The target was a bacterial protein annotated as a DNA methyltransferase, and the sequence used may represent a single domain. Its binding site consisted of a helical surface and the loops beside it.

Target sequence: MPSRDELMTRLAEVRDPEINMSIVELGLVYDIQAEENGDVLVTMTLTSPGCPLGPVIRGEAYAKLKEFPQVKDVDVQIVWNPPWDPRTMASEDVRMALGIW

Starting binder, a 92-residue minibinder: DEEEELRDLIELYYETLYSYYYYVALARQRREILIRMLEELERNGGDEDERRRVYFLYLFHQRRIQNVLARIYNLLDYLRRRIIRLIRRINQ

Backbone model:
Amino acid sequence: MPSRDELMTRLAEVRDPEINMSIVELGLVYDIQAEENGDVLVTMTLTSPGCPLGPVIRGEAYAKLKEFPQVKDVDVQIVWNPPWDPRTMASEDVRMALGIW
Amino acid sequence: DEEEELRDLIELYYETLYSYYYYVALARQRREILIRMLEELERNGGDEDERRRVYFLYLFHQRRIQNVLARIYNLLDYLRRRIIRLIRRINQ
Repeated sequence: MPSRDELMTRLAEVRDPEINMSIVELGLVYDIQAEENGDVLVTMTLTSPGCPLGPVIRGEAYAKLKEFPQVKDVDVQIVWNPPWDPRTMASEDVRMALGIW
Repeated sequence: DEEEELRDLIELYYETLYSYYYYVALARQRREILIRMLEELERNGGDEDERRRVYFLYLFHQRRIQNVLARIYNLLDYLRRRIIRLIRRINQ
């Protein structure tokens, strides 16, 4: 099984389509759980509850993690708690790019 | 299991298809807005620089929408192929 860091690095290639920044750099991915049997659970959020592109982000996350041959089932769950807060959750580079301190 | 994954992928495919049609409609709406803005500039004597600025803003947003549509199309193609593979495996 790939490590949590390897899974996170691959998932970072998925970009929010409206902001065009990595979902990992944005702080949208809260957790990844990988089991030795090949099951992966991604717990993440979206920038807003009404986002029409949630399915696109979920589908691209699914597709990226399926690139690992050891990965069998991928479940991408959208959660709203905690609410996304870019001031505390986004990377320094993203905060600077968005003008958030 | 594979049968649950298949059901989830089919659902995701149709949700993704809805996102595609949403963005097609957005592109049409933006074109209608551009036409109205250019007509208004013509009526109000807007100069060539104003018309060019409006047109470039439109092109910028339309290119963004087209890039999103291409991503959605690629995902739909991927999901379709994945669904077919799972159906064949389950029926094996």

On the target, the helical part of the site ran from Leu53 to Lys66 and presented Pro55, Val56, Gly59, Tyr62 and Ala63, with the charged Arg58 and Glu60 alongside. Loops supplied Pro17, Glu18, Pro52 and Lys72. The binder laid two helices across this surface.

All structures and binding changes here were computed rather than measured, and reflect a model's assessment of each interface. Each variant was compared with its parent, the best design up to that point.

## Variant 1: R64M

Computed against the starting design, R64M was positive for binding. Arg64, on the binder's second helix, had hydrogen-bonded to the backbone of target Glu18. Methionine gave up that bond and only grazed target Pro17, but binder Val68 now settled against the same proline. Nonpolar contact may have suited this loop better than a charged hydrogen-bond donor. This variant became the parent.

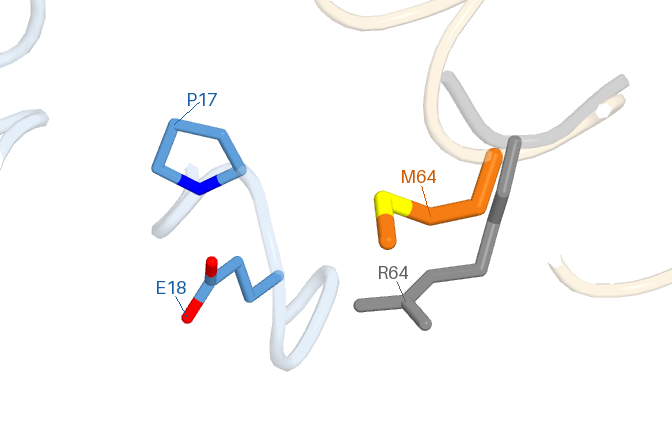
R64M beside target Pro17 and Glu18, with the old side chain in gray, the new one in orange and target residues in blue. Dashes in these pictures mark polar contacts in a single prediction; the text follows the consensus of the predictions, so the two can differ.

## Variant 2: R71V

For R71V, the model expected binding to rise. Arg71, on the binder's second helix, had touched target Pro17, hydrogen-bonded to the Arg15 backbone and formed a salt bridge with Glu60. Valine kept only the proline contact. Meanwhile, binder Tyr23 gained packing against target Glu18 and Pro52, and binder Val68 against Glu18. A compact side chain perhaps let the surfaces fit more closely, outweighing the lost polar bonds. The new parent carried R64M/R71V.

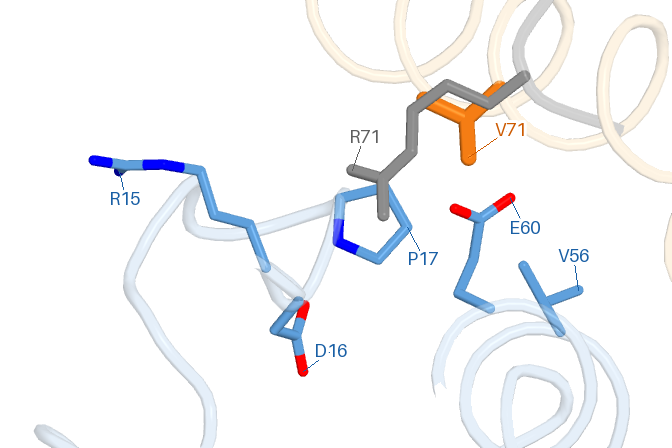
R71V with target Arg15, Asp16, Pro17, Val56 and Glu60.

## Variant 3: L9Q/L75E

With L9Q/L75E in place, predicted binding fell sharply. Binder Leu9, on the first helix, had rested against target Tyr62, while binder Leu75, on the second, had covered target Val56, Gly59 and Glu60. The model could not place the variant reliably. A carboxylate on a largely nonpolar patch beside Glu60 was a plausible cause, although either mutation could have contributed. Both were discarded.

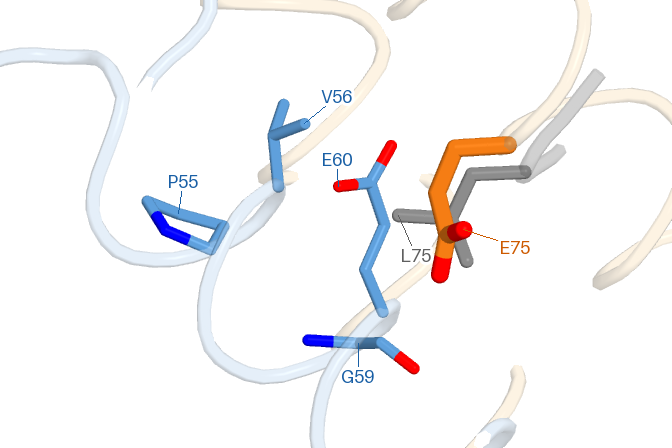
L75E with target Pro55, Val56, Gly59 and Glu60.

## Variant 4: M64D

Computed against the parent, M64D was strongly negative for binding. In this parent, binder Met64 lay against target Glu18, whereas aspartate found no stable contact. Its short, acidic side chain was probably a poor neighbor for a glutamate. Elsewhere, binder Glu5 came close to the like-charged target Asp73. Methionine was retained.

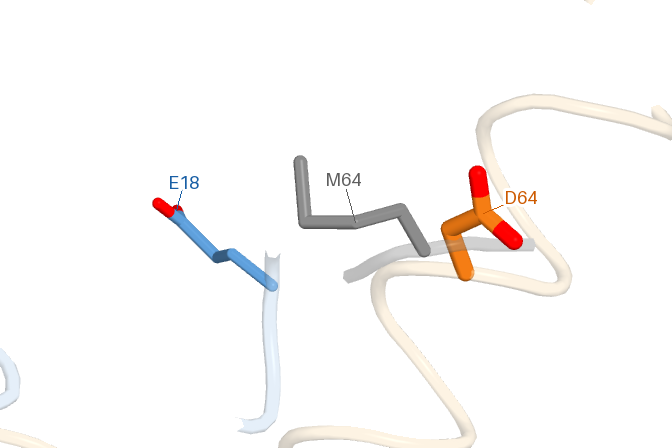
M64D with target Glu18.

## Variant 5: R51I/D77E

For R51I/D77E, the model expected binding to hold. Both positions lay on the binder's second helix, and neither engaged the target consistently before or after mutation. That probably explained why even replacing a charged side chain with a hydrophobic one made little difference. The parent stayed unchanged.

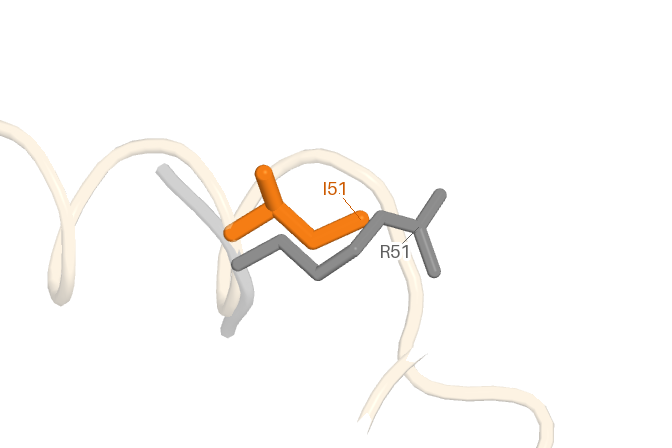
R51I, with no target residue near enough to be drawn.

## Variant 6: V68F/L75I

With V68F/L75I in place, modelled binding dropped steeply. Binder Val68 had nestled against target Pro17 and Glu18, and binder Leu75 against the target helix, but the variant had no dependable docking arrangement. Phenylalanine may have been too bulky for the loop, or isoleucine, which branches nearer the backbone than leucine, may have fitted the helix poorly. Keeping both positions hydrophobic was not enough, and the pair was dropped.

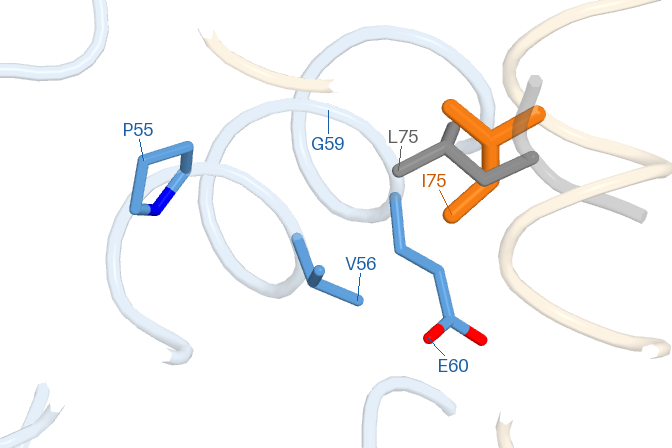
L75I with target Pro55, Val56, Gly59 and Glu60.

## Variant 7: L12S/L75V

Computed against the parent, L12S/L75V was heavily negative for binding. Leu12, on the binder's first helix, had contacted target Pro55 and Arg58, while binder Leu75 reached target Val56, Gly59 and Glu60. Shortening both side chains presumably removed nonpolar surface from both helices at once. The variant's placement was uncertain, and the two effects could not be separated. Both leucines stayed.

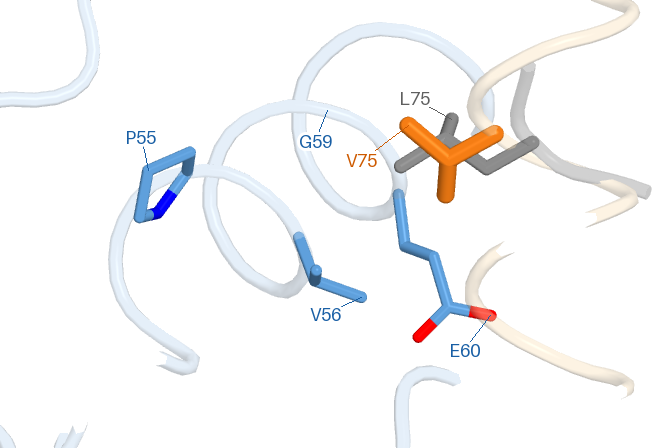
L75V with target Pro55, Val56, Gly59 and Glu60.

## Variant 8: E5Q/Y22W

For E5Q/Y22W, the model expected binding to stay about level. On the binder's first helix, Gln5 touched target Asp73, where Glu5 had hydrogen-bonded to target Tyr62. Binder Trp22 lay against target Pro52 as tyrosine had.

Elsewhere, binder Arg30 gained a salt bridge to target Glu18, binder Asn67 a hydrogen bond to the target Pro17 backbone, and binder Val68 a contact with target Leu53. Binder Arg82 lost its hydrogen bond to target Tyr62. Gains and losses may have cancelled, and neither mutation was carried forward.

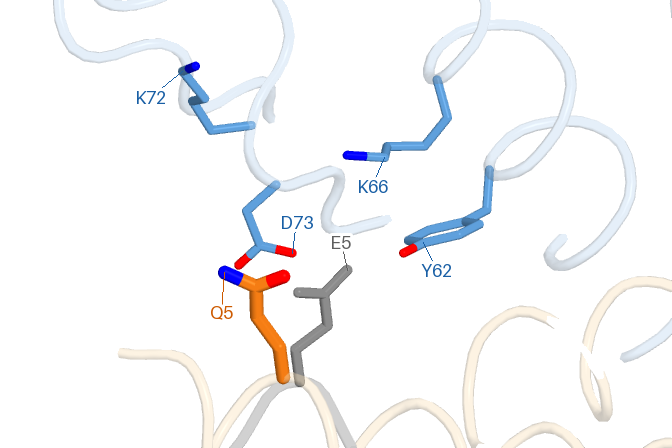
E5Q with target Tyr62, Lys66, Lys72 and Asp73.

## Variant 9: E5D/L12K

With E5D/L12K in place, predicted binding fell far below the parent's. No trustworthy complex emerged, so only the old contacts offered clues. Lysine put a positive charge where binder Leu12 had met target Pro55 and the positive Arg58. Aspartate may also have been too short to keep binder Glu5's hydrogen bond to target Tyr62. The variant was set aside.

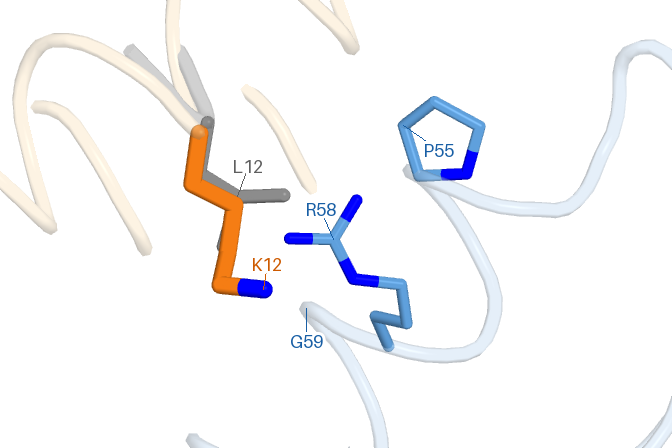
L12K overlaid on the parent's pose, with target Pro55, Arg58 and Gly59.

## Variant 10: H61Q

Computed against the parent, H61Q was flat for binding. Neither histidine nor glutamine at this position on the binder's second helix made lasting contact with the target, consistent with a polar exchange outside the interface. The parent kept His61.

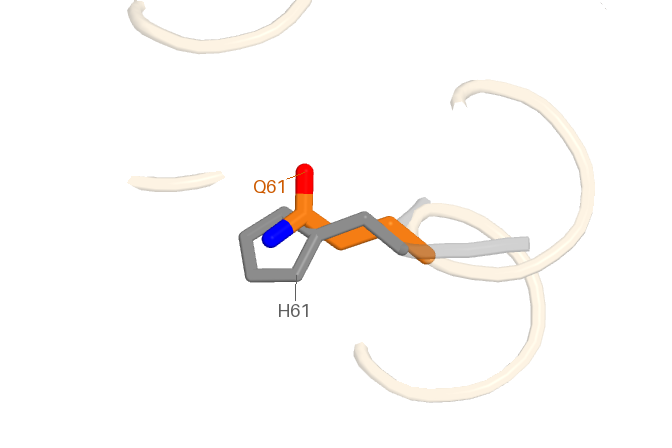
H61Q, with no target residue close enough to show.

## Variant 11: L12R/V71A

For L12R/V71A, the model expected binding to fall sharply, and it could not settle on a bound arrangement. Replacing binder Leu12 with arginine risked repelling target Arg58 and spoiling the fit against Pro55. Alanine trimmed the side chain with which binder Val71 had reached target Pro17. Either or both could have caused the loss, and neither was kept.

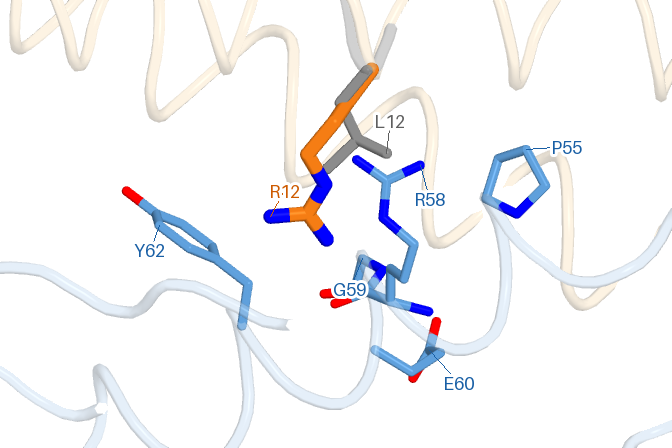
L12R overlaid on the parent's pose, with target Pro55, Arg58, Gly59, Glu60 and Tyr62.

## Variant 12: E15W/Y23N

With E15W/Y23N in place, computed binding weakened greatly. On the binder's first helix, Glu15 had leaned on target Pro55 and formed a salt bridge with Arg58. Binder Tyr23 had hydrogen-bonded to target Glu18 while lying against Glu18, Pro52 and Leu53. Tryptophan could not supply the charge, and asparagine lacked the ring and its reach. The new contacts were too uncertain to interpret, so the blame could not be divided. The parent stood.

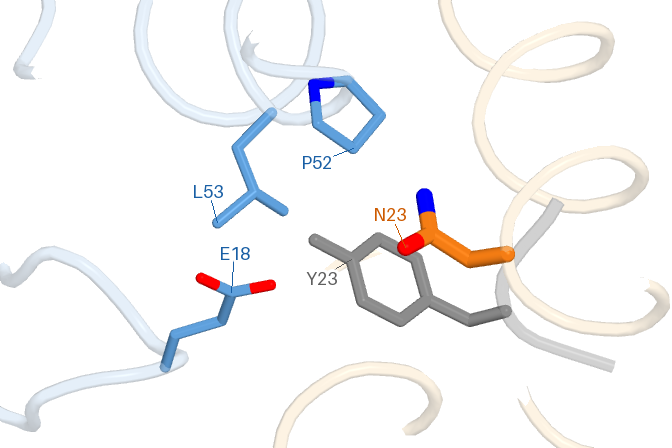
Y23N overlaid on the parent's pose, with target Glu18, Pro52 and Leu53.

## Variant 13: S19D

Computed against the parent, S19D was strongly negative for binding. Ser19, on the binder's first helix, had hydrogen-bonded to the backbone of target Pro52, and this mutation alone left the binder without a reliable placement. Aspartate normally cannot donate a hydrogen bond to a backbone carbonyl, and burying its charge near target Pro55 and Val56 was probably costly. It was not adopted.

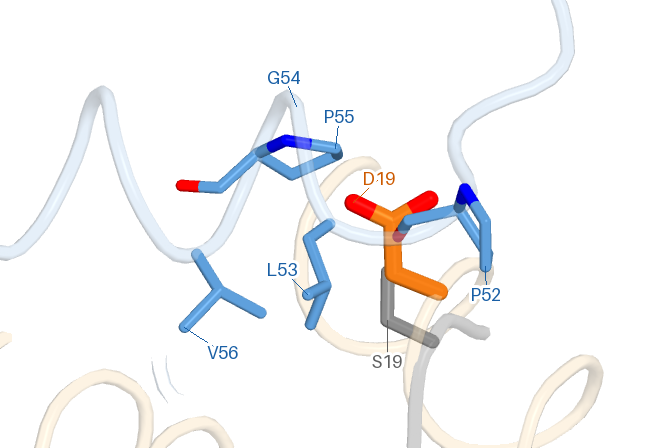
S19D overlaid on the parent's pose, with target Pro52, Leu53, Gly54, Pro55 and Val56.

## Variant 14: M64L

For M64L, the model expected binding to fall. Leucine failed to maintain binder Met64's contact with target Glu18. Methionine's longer, unbranched chain may have reached the loop more easily. The loss was smaller than with aspartate, possibly because leucine brought no negative charge. The parent kept Met64.

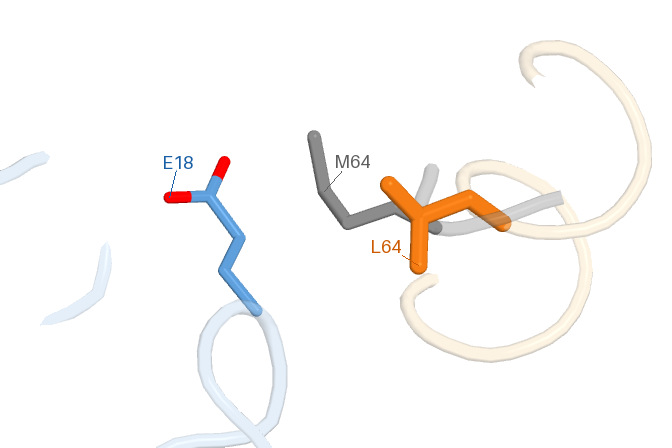
M64L with target Glu18.

## Variant 15: L12T/L75D

With L12T/L75D in place, predicted binding dropped steeply. Threonine offered less nonpolar surface than binder Leu12 had presented to target Pro55 and Arg58. Aspartate put an acid where binder Leu75 had covered target Val56, Gly59 and Glu60. Lost packing and charge repulsion were both plausible, but the model gave no convincing complex in which to check them. The pair was rejected.

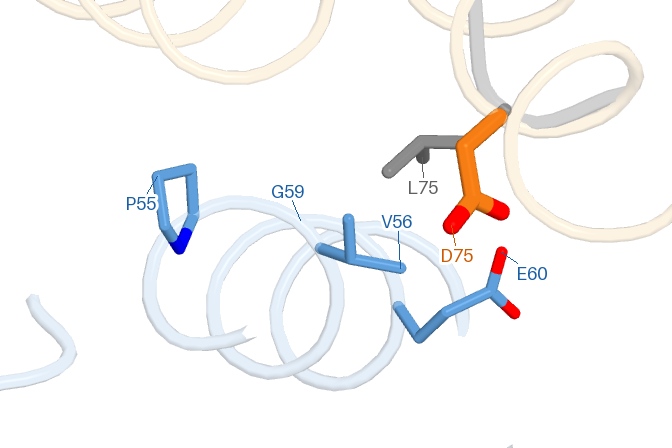
L75D with target Pro55, Val56, Gly59 and Glu60.

## Variant 16: Y78H

Computed against the parent, Y78H was heavily negative for binding. Tyr78, on the binder's second helix, had spanned target Tyr62 and Ala63, while histidine reached only Ala63. Binder Arg82 also lost its hydrogen bond to target Tyr62. The smaller, more polar ring apparently loosened this end of the interface, and a new contact between binder Leu12 and target Gly59 did not compensate. Tyrosine stayed.

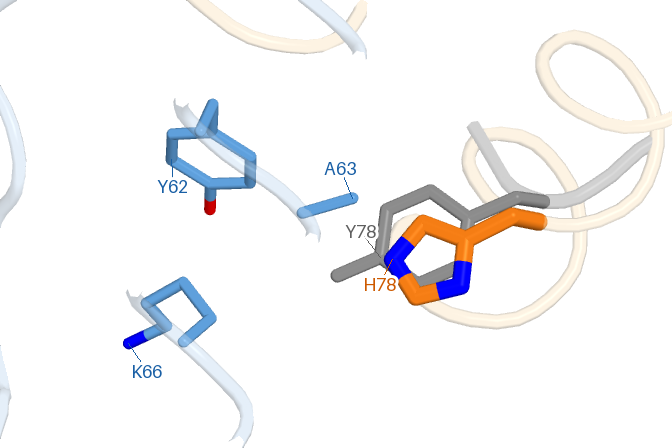
Y78H with target Tyr62, Ala63 and Lys66.

## Variant 17: V68A

For V68A, the model expected a large fall in binding. Binder Val68 had pressed against target Pro17 and Glu18, but alanine merely brushed Pro17. Because this mutation came alone, it suggested that valine's two methyl groups filled an important space against the loop. Valine was retained.

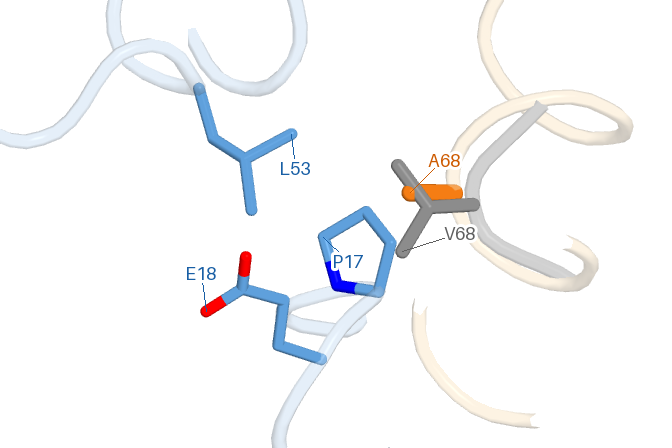
V68A with target Pro17, Glu18 and Leu53.

## Variant 18: T16V/S19V

With T16V/S19V in place, predicted binding rose. On the binder's first helix, Thr16 had only skimmed target Pro55 and Val56, whereas Val16 sat firmly against both. Binder Val19 gave up serine's hydrogen bond to the target Pro52 backbone and made nonpolar contact with Pro52, Pro55 and Val56. Hydrophobic side chains seemed to suit this patch, in keeping with the result for S19D, although neither valine was tested alone. Both were carried forward.

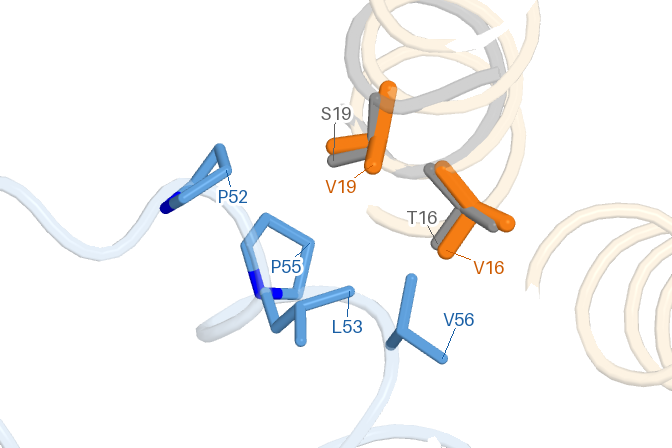
T16V/S19V with target Pro52, Leu53, Pro55 and Val56.

## The final design and the target's preferences

The best design overall was variant 18, which carried T16V/S19V/R64M/R71V. Its predicted binding was far better than the starting design's, and its interface was modelled with confidence.

Final sequence: DEEEELRDLIELYYEVLYVYYYYVALARQRREILIRMLEELERNGGDEDERRRVYFLYLFHQRMIQNVLAVIYNLLDYLRRRIIRLIRRINQ

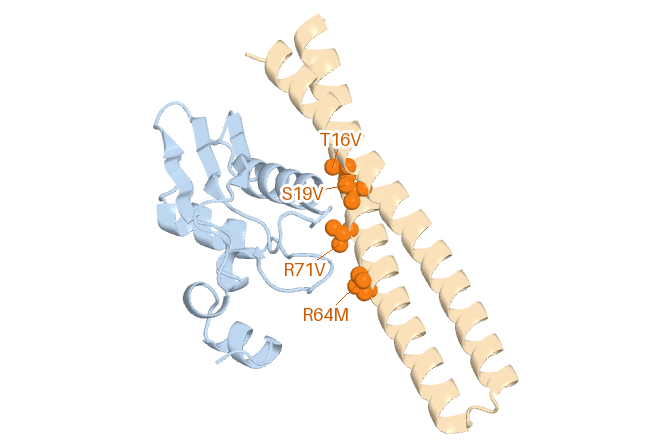
The final complex, with the target in pale blue, the binder in pale orange and the side chains changed by T16V/S19V/R64M/R71V as orange spheres.

The predictions favored a closely fitted hydrophobic center. Binder Val16 and Val19 covered the target's Pro52, Pro55 and Val56 patch, with binder Leu12, Ile72 and Leu75 extending that surface along the target helix. Every variant that replaced Leu12 or Leu75 fared far worse, though each carried two mutations, and Ile72 was never varied.

At the target's Pro17 and Glu18 loop, the model preferred nonpolar binder side chains of particular sizes: a long, flexible methionine at 64 and compact valines at 68 and 71. At the other end, it favored tyrosine over histidine at binder position 78, against target Tyr62 and Ala63. Binder Glu15 and Tyr23 retained polar links to target Arg58 and Glu18, respectively, although their value was tested only jointly.

The predictions argued against acids at binder positions 19 and 64 and against smaller side chains at 68 and 78. Less directly, they discouraged charge or shortening at 12 and 75, while changes away from the interface offered no gain. Overall, they favored nonpolar side chains sized to fit around the target's prolines and Val56, even at the cost of an existing hydrogen bond or salt bridge.